# Mutating a minibinder against a bacterial Fido domain-containing protein

The target is a bacterial Fido domain-containing protein.

Target sequence: MNTVSWDNFCPPEQVHRQIKELLREYNGKKQKTLEDIIDFHVRFERIHPFQDGNGRVGRLILFKECLANNEVPFIITDELKMFYYRRLSQWGHINGYLTDTCLTAQDQYKALLDYFRIPY

Starting binder sequence: QYTDIDLFNIVMDADSEEGLLVFVKNHIKLKKILKKRMSSEEFRREFVNSLTDLSESNKEFIFEILDELK

A model of the two together, with the target as the first chain:
Amino acid sequence: MNTVSWDNFCPPEQVHRQIKELLREYNGKKQKTLEDIIDFHVRFERIHPFQDGNGRVGRLILFKECLANNEVPFIITDELKMFYYRRLSQWGHINGYLTDTCLTAQDQYKALLDYFRIPY
Amino acid sequence: QYTDIDLFNIVMDADSEEGLLVFVKNHIKLKKILKKRMSSEEFRREFVNSLTDLSESNKEFIFEILDELK
């Protein structure tokens, strides 16, 4: 059995090219849907461009892109991460299960906004 | 009192239930910062430079990413 990375990260020598391609594809969309924002986040995490900080940078980008596109932001918490990564392992495209996990996270964020009476 | 940079650093650390509450409680301020300050190259550079746990090459790459997404 070959040694295979369980994370399926992008080879280090391809990171800059892959990130630039991701950015070009994303910026080529005039209007970004929630699904587009999720796709960017997933692909960013799979490229894994830094030795450390990928989660932090990925979270920042996800948050800012949601707000920039009139979406309520969300955070994939530790509880949801097990479902999130299991769904990623089925192949690197967003599907109904991955979208449902992100919508659950968004609903959690909305519920807290409602609880604290913060408009969104 | 927290600076806009402090608030973004809080956002970047938020991967837990406690972090989620920080995001939610600061939702309106974060929206204002993103709409008002994130388009500023000076602010983006100041923010990236505050990421002291990352190498200078990684900071440069993050800046390029944020510049493409401004």

Nothing here was measured; all structures and outcomes are computed predictions.

1. Mutating binder Leu20 to Met is predicted to leave binding about the same. Either side chain at this helix 2 position rests against target Ile75, Thr77, Tyr109 and Leu112, suggesting that this largely nonpolar patch accepts a flexible hydrophobic group as readily as a branched one. The starting binder remains the parent sequence, from which the next candidate is made.

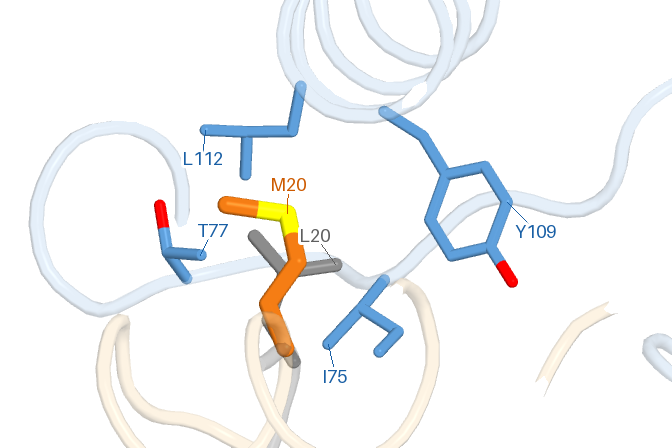
Binder Leu20 (gray) to Met (orange), with target Ile75, Thr77, Tyr109 and Leu112 in blue. Dashes in these pictures mark polar contacts in a single prediction; the text counts only contacts that most of the models share.

2. Let's talk about Phe61 to Gln with Leu69 to Tyr, both in binder helix 4. Together they hardly change predicted binding. Gln61 keeps target Phe50 but loses His16 and Ile19. Tyr69 leaves target Leu23, Tyr26 and Phe40 and hydrogen-bonds to Lys64 and Glu65. New polar contacts may offset the lost packing. Neither mutation is kept.

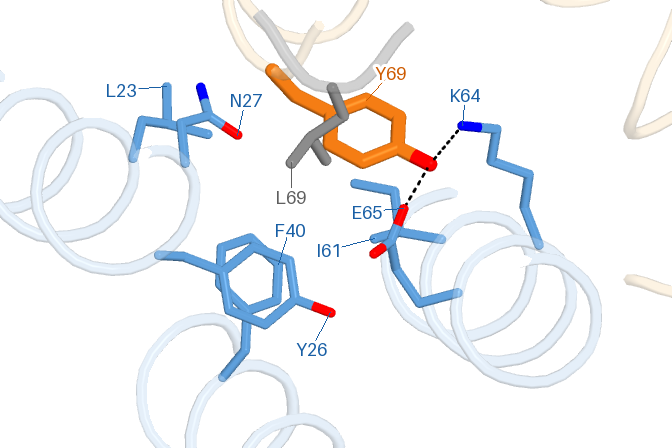
Binder Leu69 to Tyr, with target Leu23, Tyr26, Phe40, Lys64 and Glu65.

3. The His27 to Asn candidate shows essentially unchanged binding in the model. In binder helix 2, the smaller amide gives up target Pro73 and Ile118 but still touches Leu113 and hydrogen-bonds to Tyr109. The ring therefore seems dispensable, though the parent sequence keeps it.

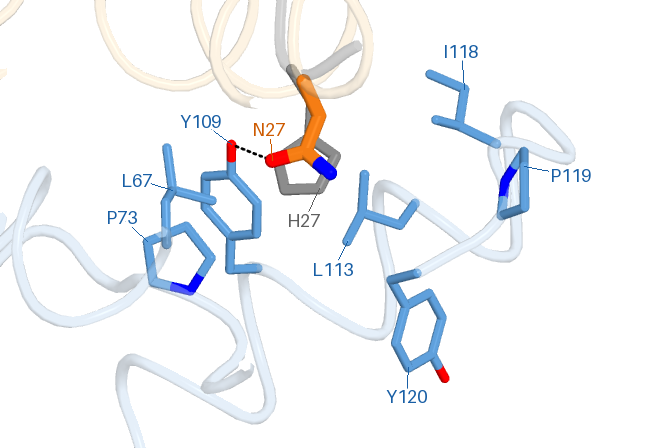
Binder His27 to Asn, with target Pro73, Tyr109, Leu113 and Ile118.

4. In the modelled complex, the candidate with Asp15 to Ile and Glu68 to Arg binds about as favorably as the parent sequence. Binder loop residue Asp15 forms a salt bridge with target Lys81 but lies near the like-charged Asp78. Isoleucine removes both attraction and repulsion, perhaps an even trade, and leans on target Arg59. In helix 4, Arg68 preserves the contacts with target Leu23 and Asn27. The pair is set aside.

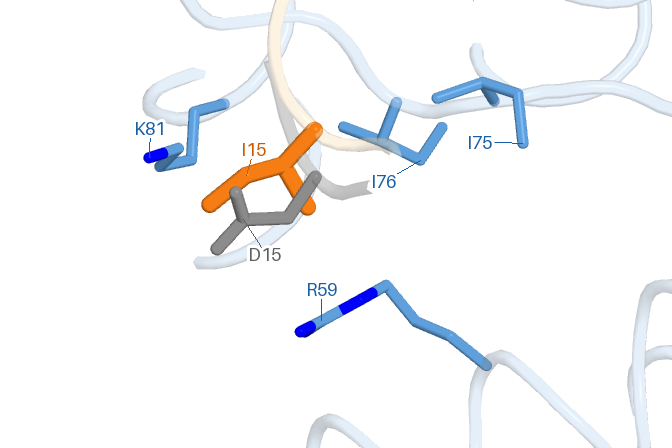
Binder Asp15 to Ile, with target Arg59, Ile75 and Lys81.

5. Combining Asp13 to Ile with His27 to Arg is predicted to weaken binding. Position 13, in binder helix 1, only grazes the target before and after. Arg27 reaches target Tyr120 but loses Pro73 and Tyr109, while binder Ile28 and Lys31 lose target Pro119 and Leu67, respectively. The long, charged arginine may unsettle helix 2, but neither mutation is tested alone. Both are dropped.

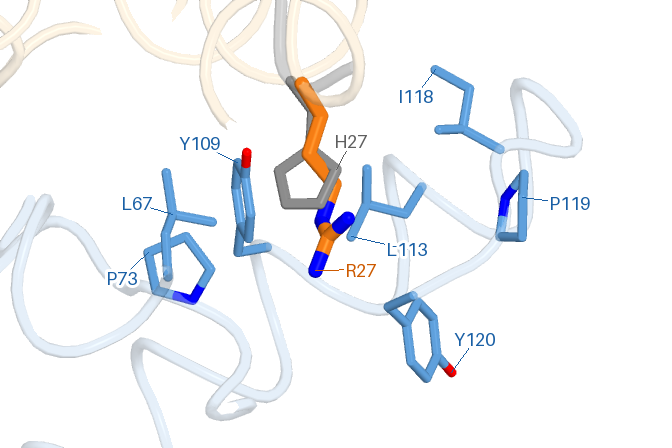
Binder His27 to Arg, with target Pro73, Tyr109, Ile118 and Tyr120.

6. Consider Ser16 to Asp, in a binder loop. It makes little difference to predicted binding. Both residues merely brush target Thr77, so the added charge appears to have no partner. Serine stays.

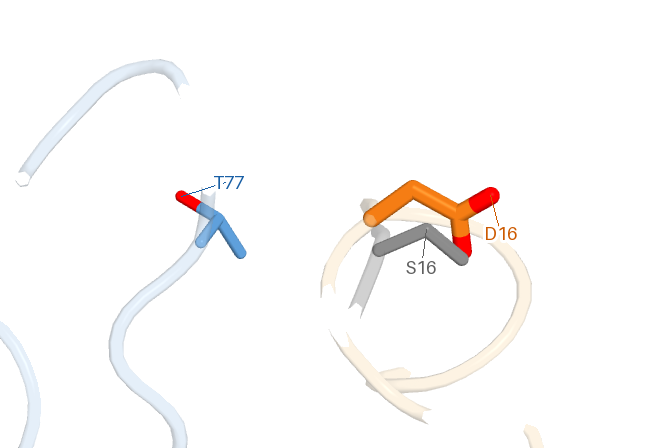
Binder Ser16 to Asp, beside target Thr77.

7. The candidate carrying Asp15 to Glu and Val24 to Ile shows much the same predicted binding. The longer Glu15 forms salt bridges with target Arg59 and Lys81 and a backbone hydrogen bond with Asp78, whose like charge remains close. In helix 2, Ile24 adds target Phe116 to its nonpolar neighbors. The extra contacts bring no clear benefit, and the parent sequence stands.

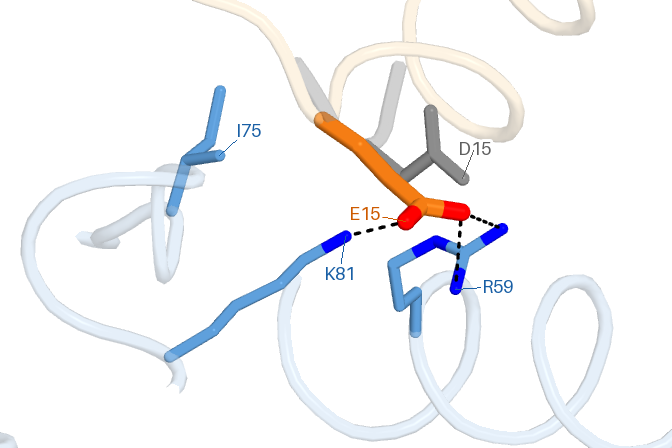
Binder Asp15 to Glu, with target Arg59, Ile75 and Lys81.

8. In the computed complex, the Phe8 to Leu candidate binds more favorably than the parent sequence. The phenylalanine in binder helix 1 lies against target Leu60, which the leucine scarcely reaches. Elsewhere, binder Lys35 gains target Leu67, and binder Leu69 loses target Phe40. These contacts do not readily explain the gain, although a smaller side chain might let the helices settle better. Leu8 enters the parent sequence.

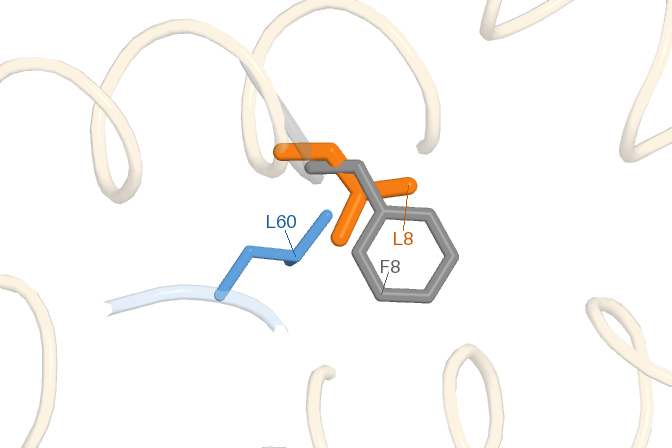
Binder Phe8 to Leu, beside target Leu60.

9. Arg45 to Lys with Asn58 to Ser is predicted to have little effect on binding. Position 45, in binder helix 3, has no lasting target contact in either form. In helix 4, serine meets target Phe50 as asparagine does, so either small polar residue seems to serve. Neither mutation is carried forward.

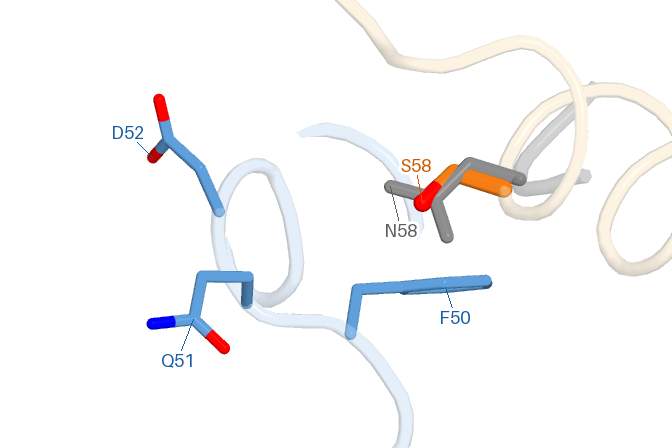
Binder Asn58 to Ser, with target Phe50, Gln51 and Asp52.

10. Now take Asp13 to Trp. It leaves predicted binding roughly where it was. The binder exchanges a salt bridge with target Arg56 for packing against the same residue. Aromatic rings often lie well against arginine, so one interaction may replace the other. The parent sequence is unchanged.

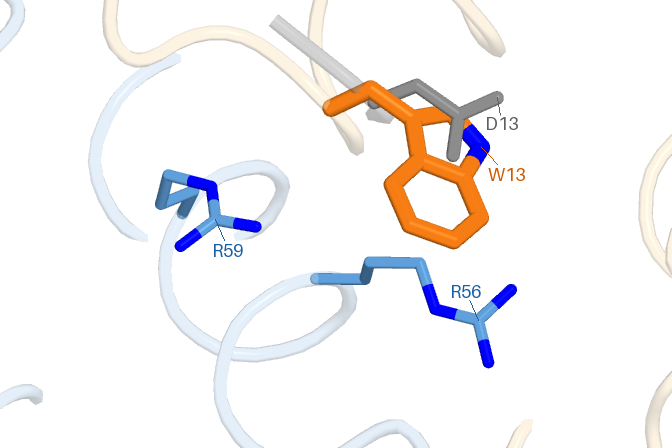
Binder Asp13 to Trp, with target Arg56 and Arg59.

11. The candidate with Ile28 to Trp and Glu68 to Thr shows no clear shift in modelled binding. In helix 2, Trp28 gains a hydrogen bond to the backbone of target Pro119 but loses Ile118, and nearby binder residues shed some packing, which may cancel the gain. Thr68 retains target Leu23 and Asn27; the hydrogen bond to the latter uses the binder backbone and so needs no particular side chain. Neither mutation is adopted.

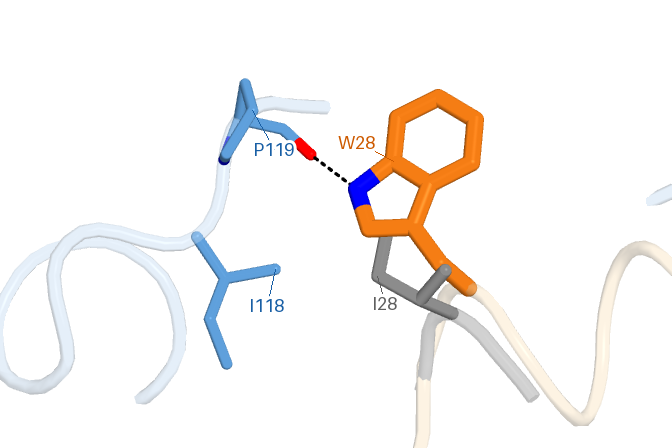
Binder Ile28 to Trp, with target Ile118 and Pro119.

12. Modelled with the target, the candidate combining Asp13 to Asn and Leu34 to Val binds more favorably than the parent sequence. Asn13 gives up the salt bridge to target Arg56. In helix 2, Val34 exchanges target Phe63 for Ala68 while keeping Lys64 and Leu67. Binder Val11 now meets target Leu60 and Phe63, and binder Lys35 hydrogen-bonds to target Asn70, although the salt bridge to target Lys81 and His27's hydrogen bond to target Tyr109 disappear. The shorter valine may allow a closer fit, but the credit cannot be divided. Both mutations join the parent sequence.

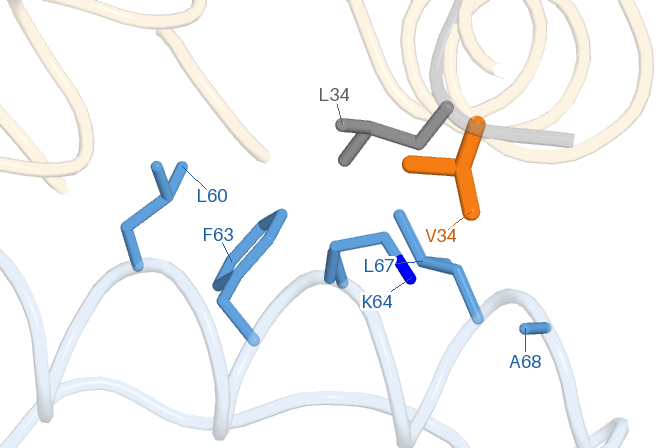
Binder Leu34 to Val, with target Phe63, Lys64, Leu67 and Ala68.

13. Met12 to Glu with Asn58 to Phe is predicted to weaken binding. In binder helix 1, Met12 lies across target Arg56, Val57 and Leu60, and its backbone hydrogen-bonds to Arg59. Glutamate offers only a salt bridge to Arg56. Phe58 spreads over target Phe50, Gly53 and Val57, while binder Ile62 loses its contact with Phe50. Charge at a nonpolar site, crowding by the ring, or both could be responsible. The pair is discarded.

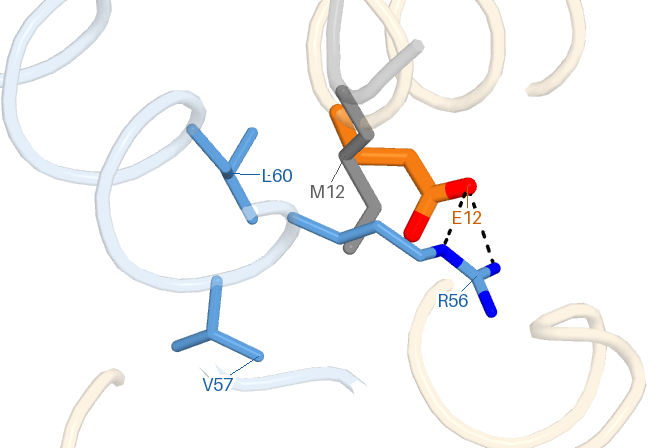
Binder Met12 to Glu, with target Arg56, Val57 and Leu60.

14. Let's look at Leu54 to Phe, in the binder loop before helix 4. It does little to predicted binding. Leucine only skims target Asp52 and Arg56, whereas the ring reaches Gly53, Arg56 and Val57. There seems to be room for bulk here but no reward, and Leu54 stays.

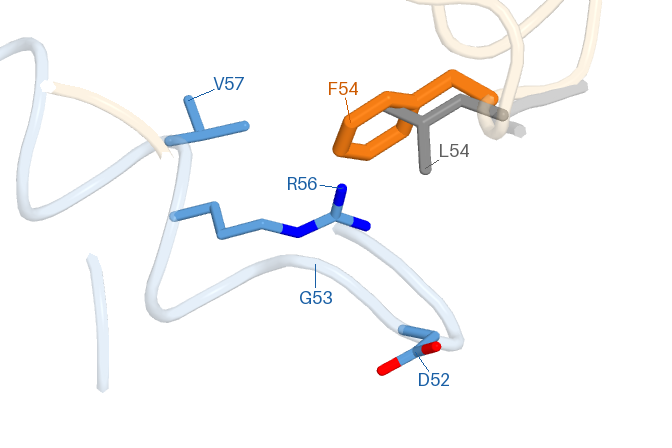
Binder Leu54 to Phe, with target Asp52, Gly53, Arg56 and Val57.

15. The candidate pairing Leu54 to Phe with Phe61 to Leu shows about the same computed binding. Phe54 covers target Phe50, Gly53, Arg56 and Val57, while the smaller Leu61 keeps target His16 and Phe50 but loses Val15 and Ile19. As with the earlier glutamine, a ring at position 61 appears unnecessary, at least in these pairings. The parent sequence is retained.

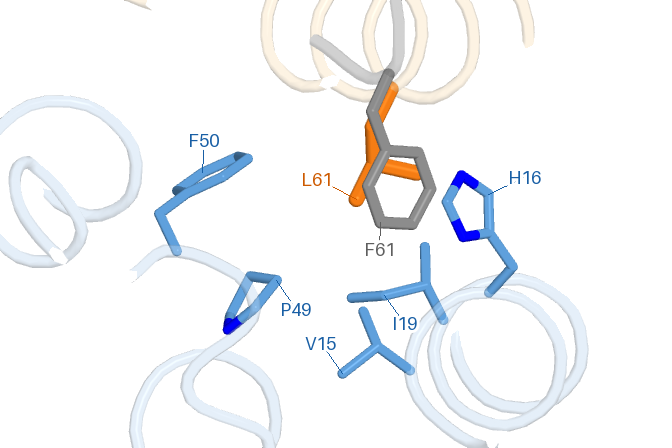
Binder Phe61 to Leu, with target Val15, His16, Ile19 and Phe50.

16. In the predicted complex, the candidate with Phe47 to Leu and Leu69 to Ile binds about as favorably as the parent sequence. In helix 3, Leu47 largely withdraws from target Leu60. Ile69 keeps target Leu23 and Tyr26 and trades Ile61 for Phe40 and Glu65, plausibly an equivalent fit for a side chain of equal size. Neither mutation is kept.

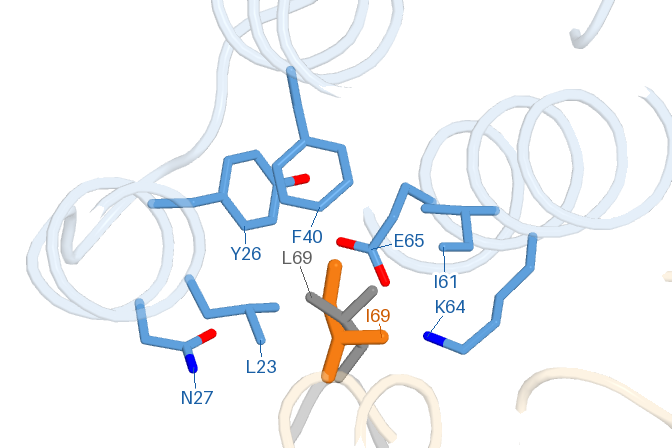
Binder Leu69 to Ile, with target Leu23, Tyr26, Phe40, Ile61 and Glu65.

The best design overall is candidate 12, which carries Phe8 to Leu, Asp13 to Asn and Leu34 to Val. Its predicted binding is far better than that of the starting binder, and its interface is modelled with confidence.

Final binder sequence: QYTDIDLLNIVMNADSEEGLLVFVKNHIKLKKIVKKRMSSEEFRREFVNSLTDLSESNKEFIFEILDELK

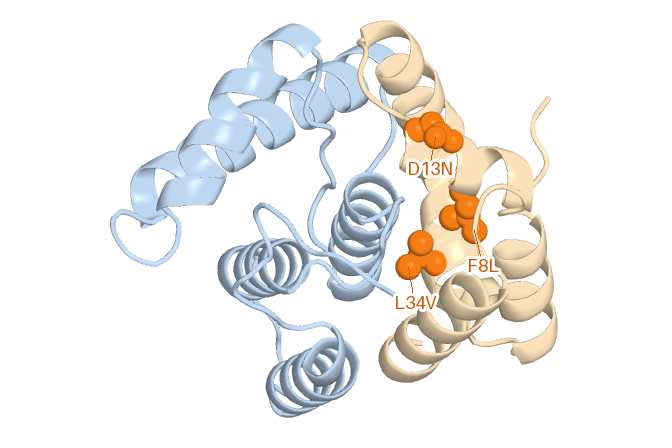
The final complex, with the target pale blue, the binder pale orange and the side chains that differ from the start as orange spheres.

What does this target want from a binder? The predictions favor a broad, mostly hydrophobic surface. In binder helix 2, Leu20, Leu21, Phe23, Val24 and Ile28 cover the target patch around Ile75, Tyr109, Leu112 and Ile118, while Leu30 and Val34 meet the target helix bearing Phe63 and Leu67. Binder Val11 and Met12 supply nonpolar side chains around target Leu60. Binder Phe61, Ile62, Ile65 and Leu69 cover target Phe50, Ile19 and Leu23, with some latitude at positions 61 and 69.

Within that surface, the predictions favor modest size: leucine over phenylalanine at binder position 8, and valine at 34 together with a neutral asparagine at 13. Histidine or asparagine suits position 27, and a small polar residue suits 58. The combinations to avoid are Ile13 with Arg27 and Glu12 with Phe58, each of which puts a charge at a packed position. Larger rings at 13, 28 or 54 and an extra salt bridge from 15 bring no predicted advantage in the candidates tested, so added contacts alone are a poor guide to a better design.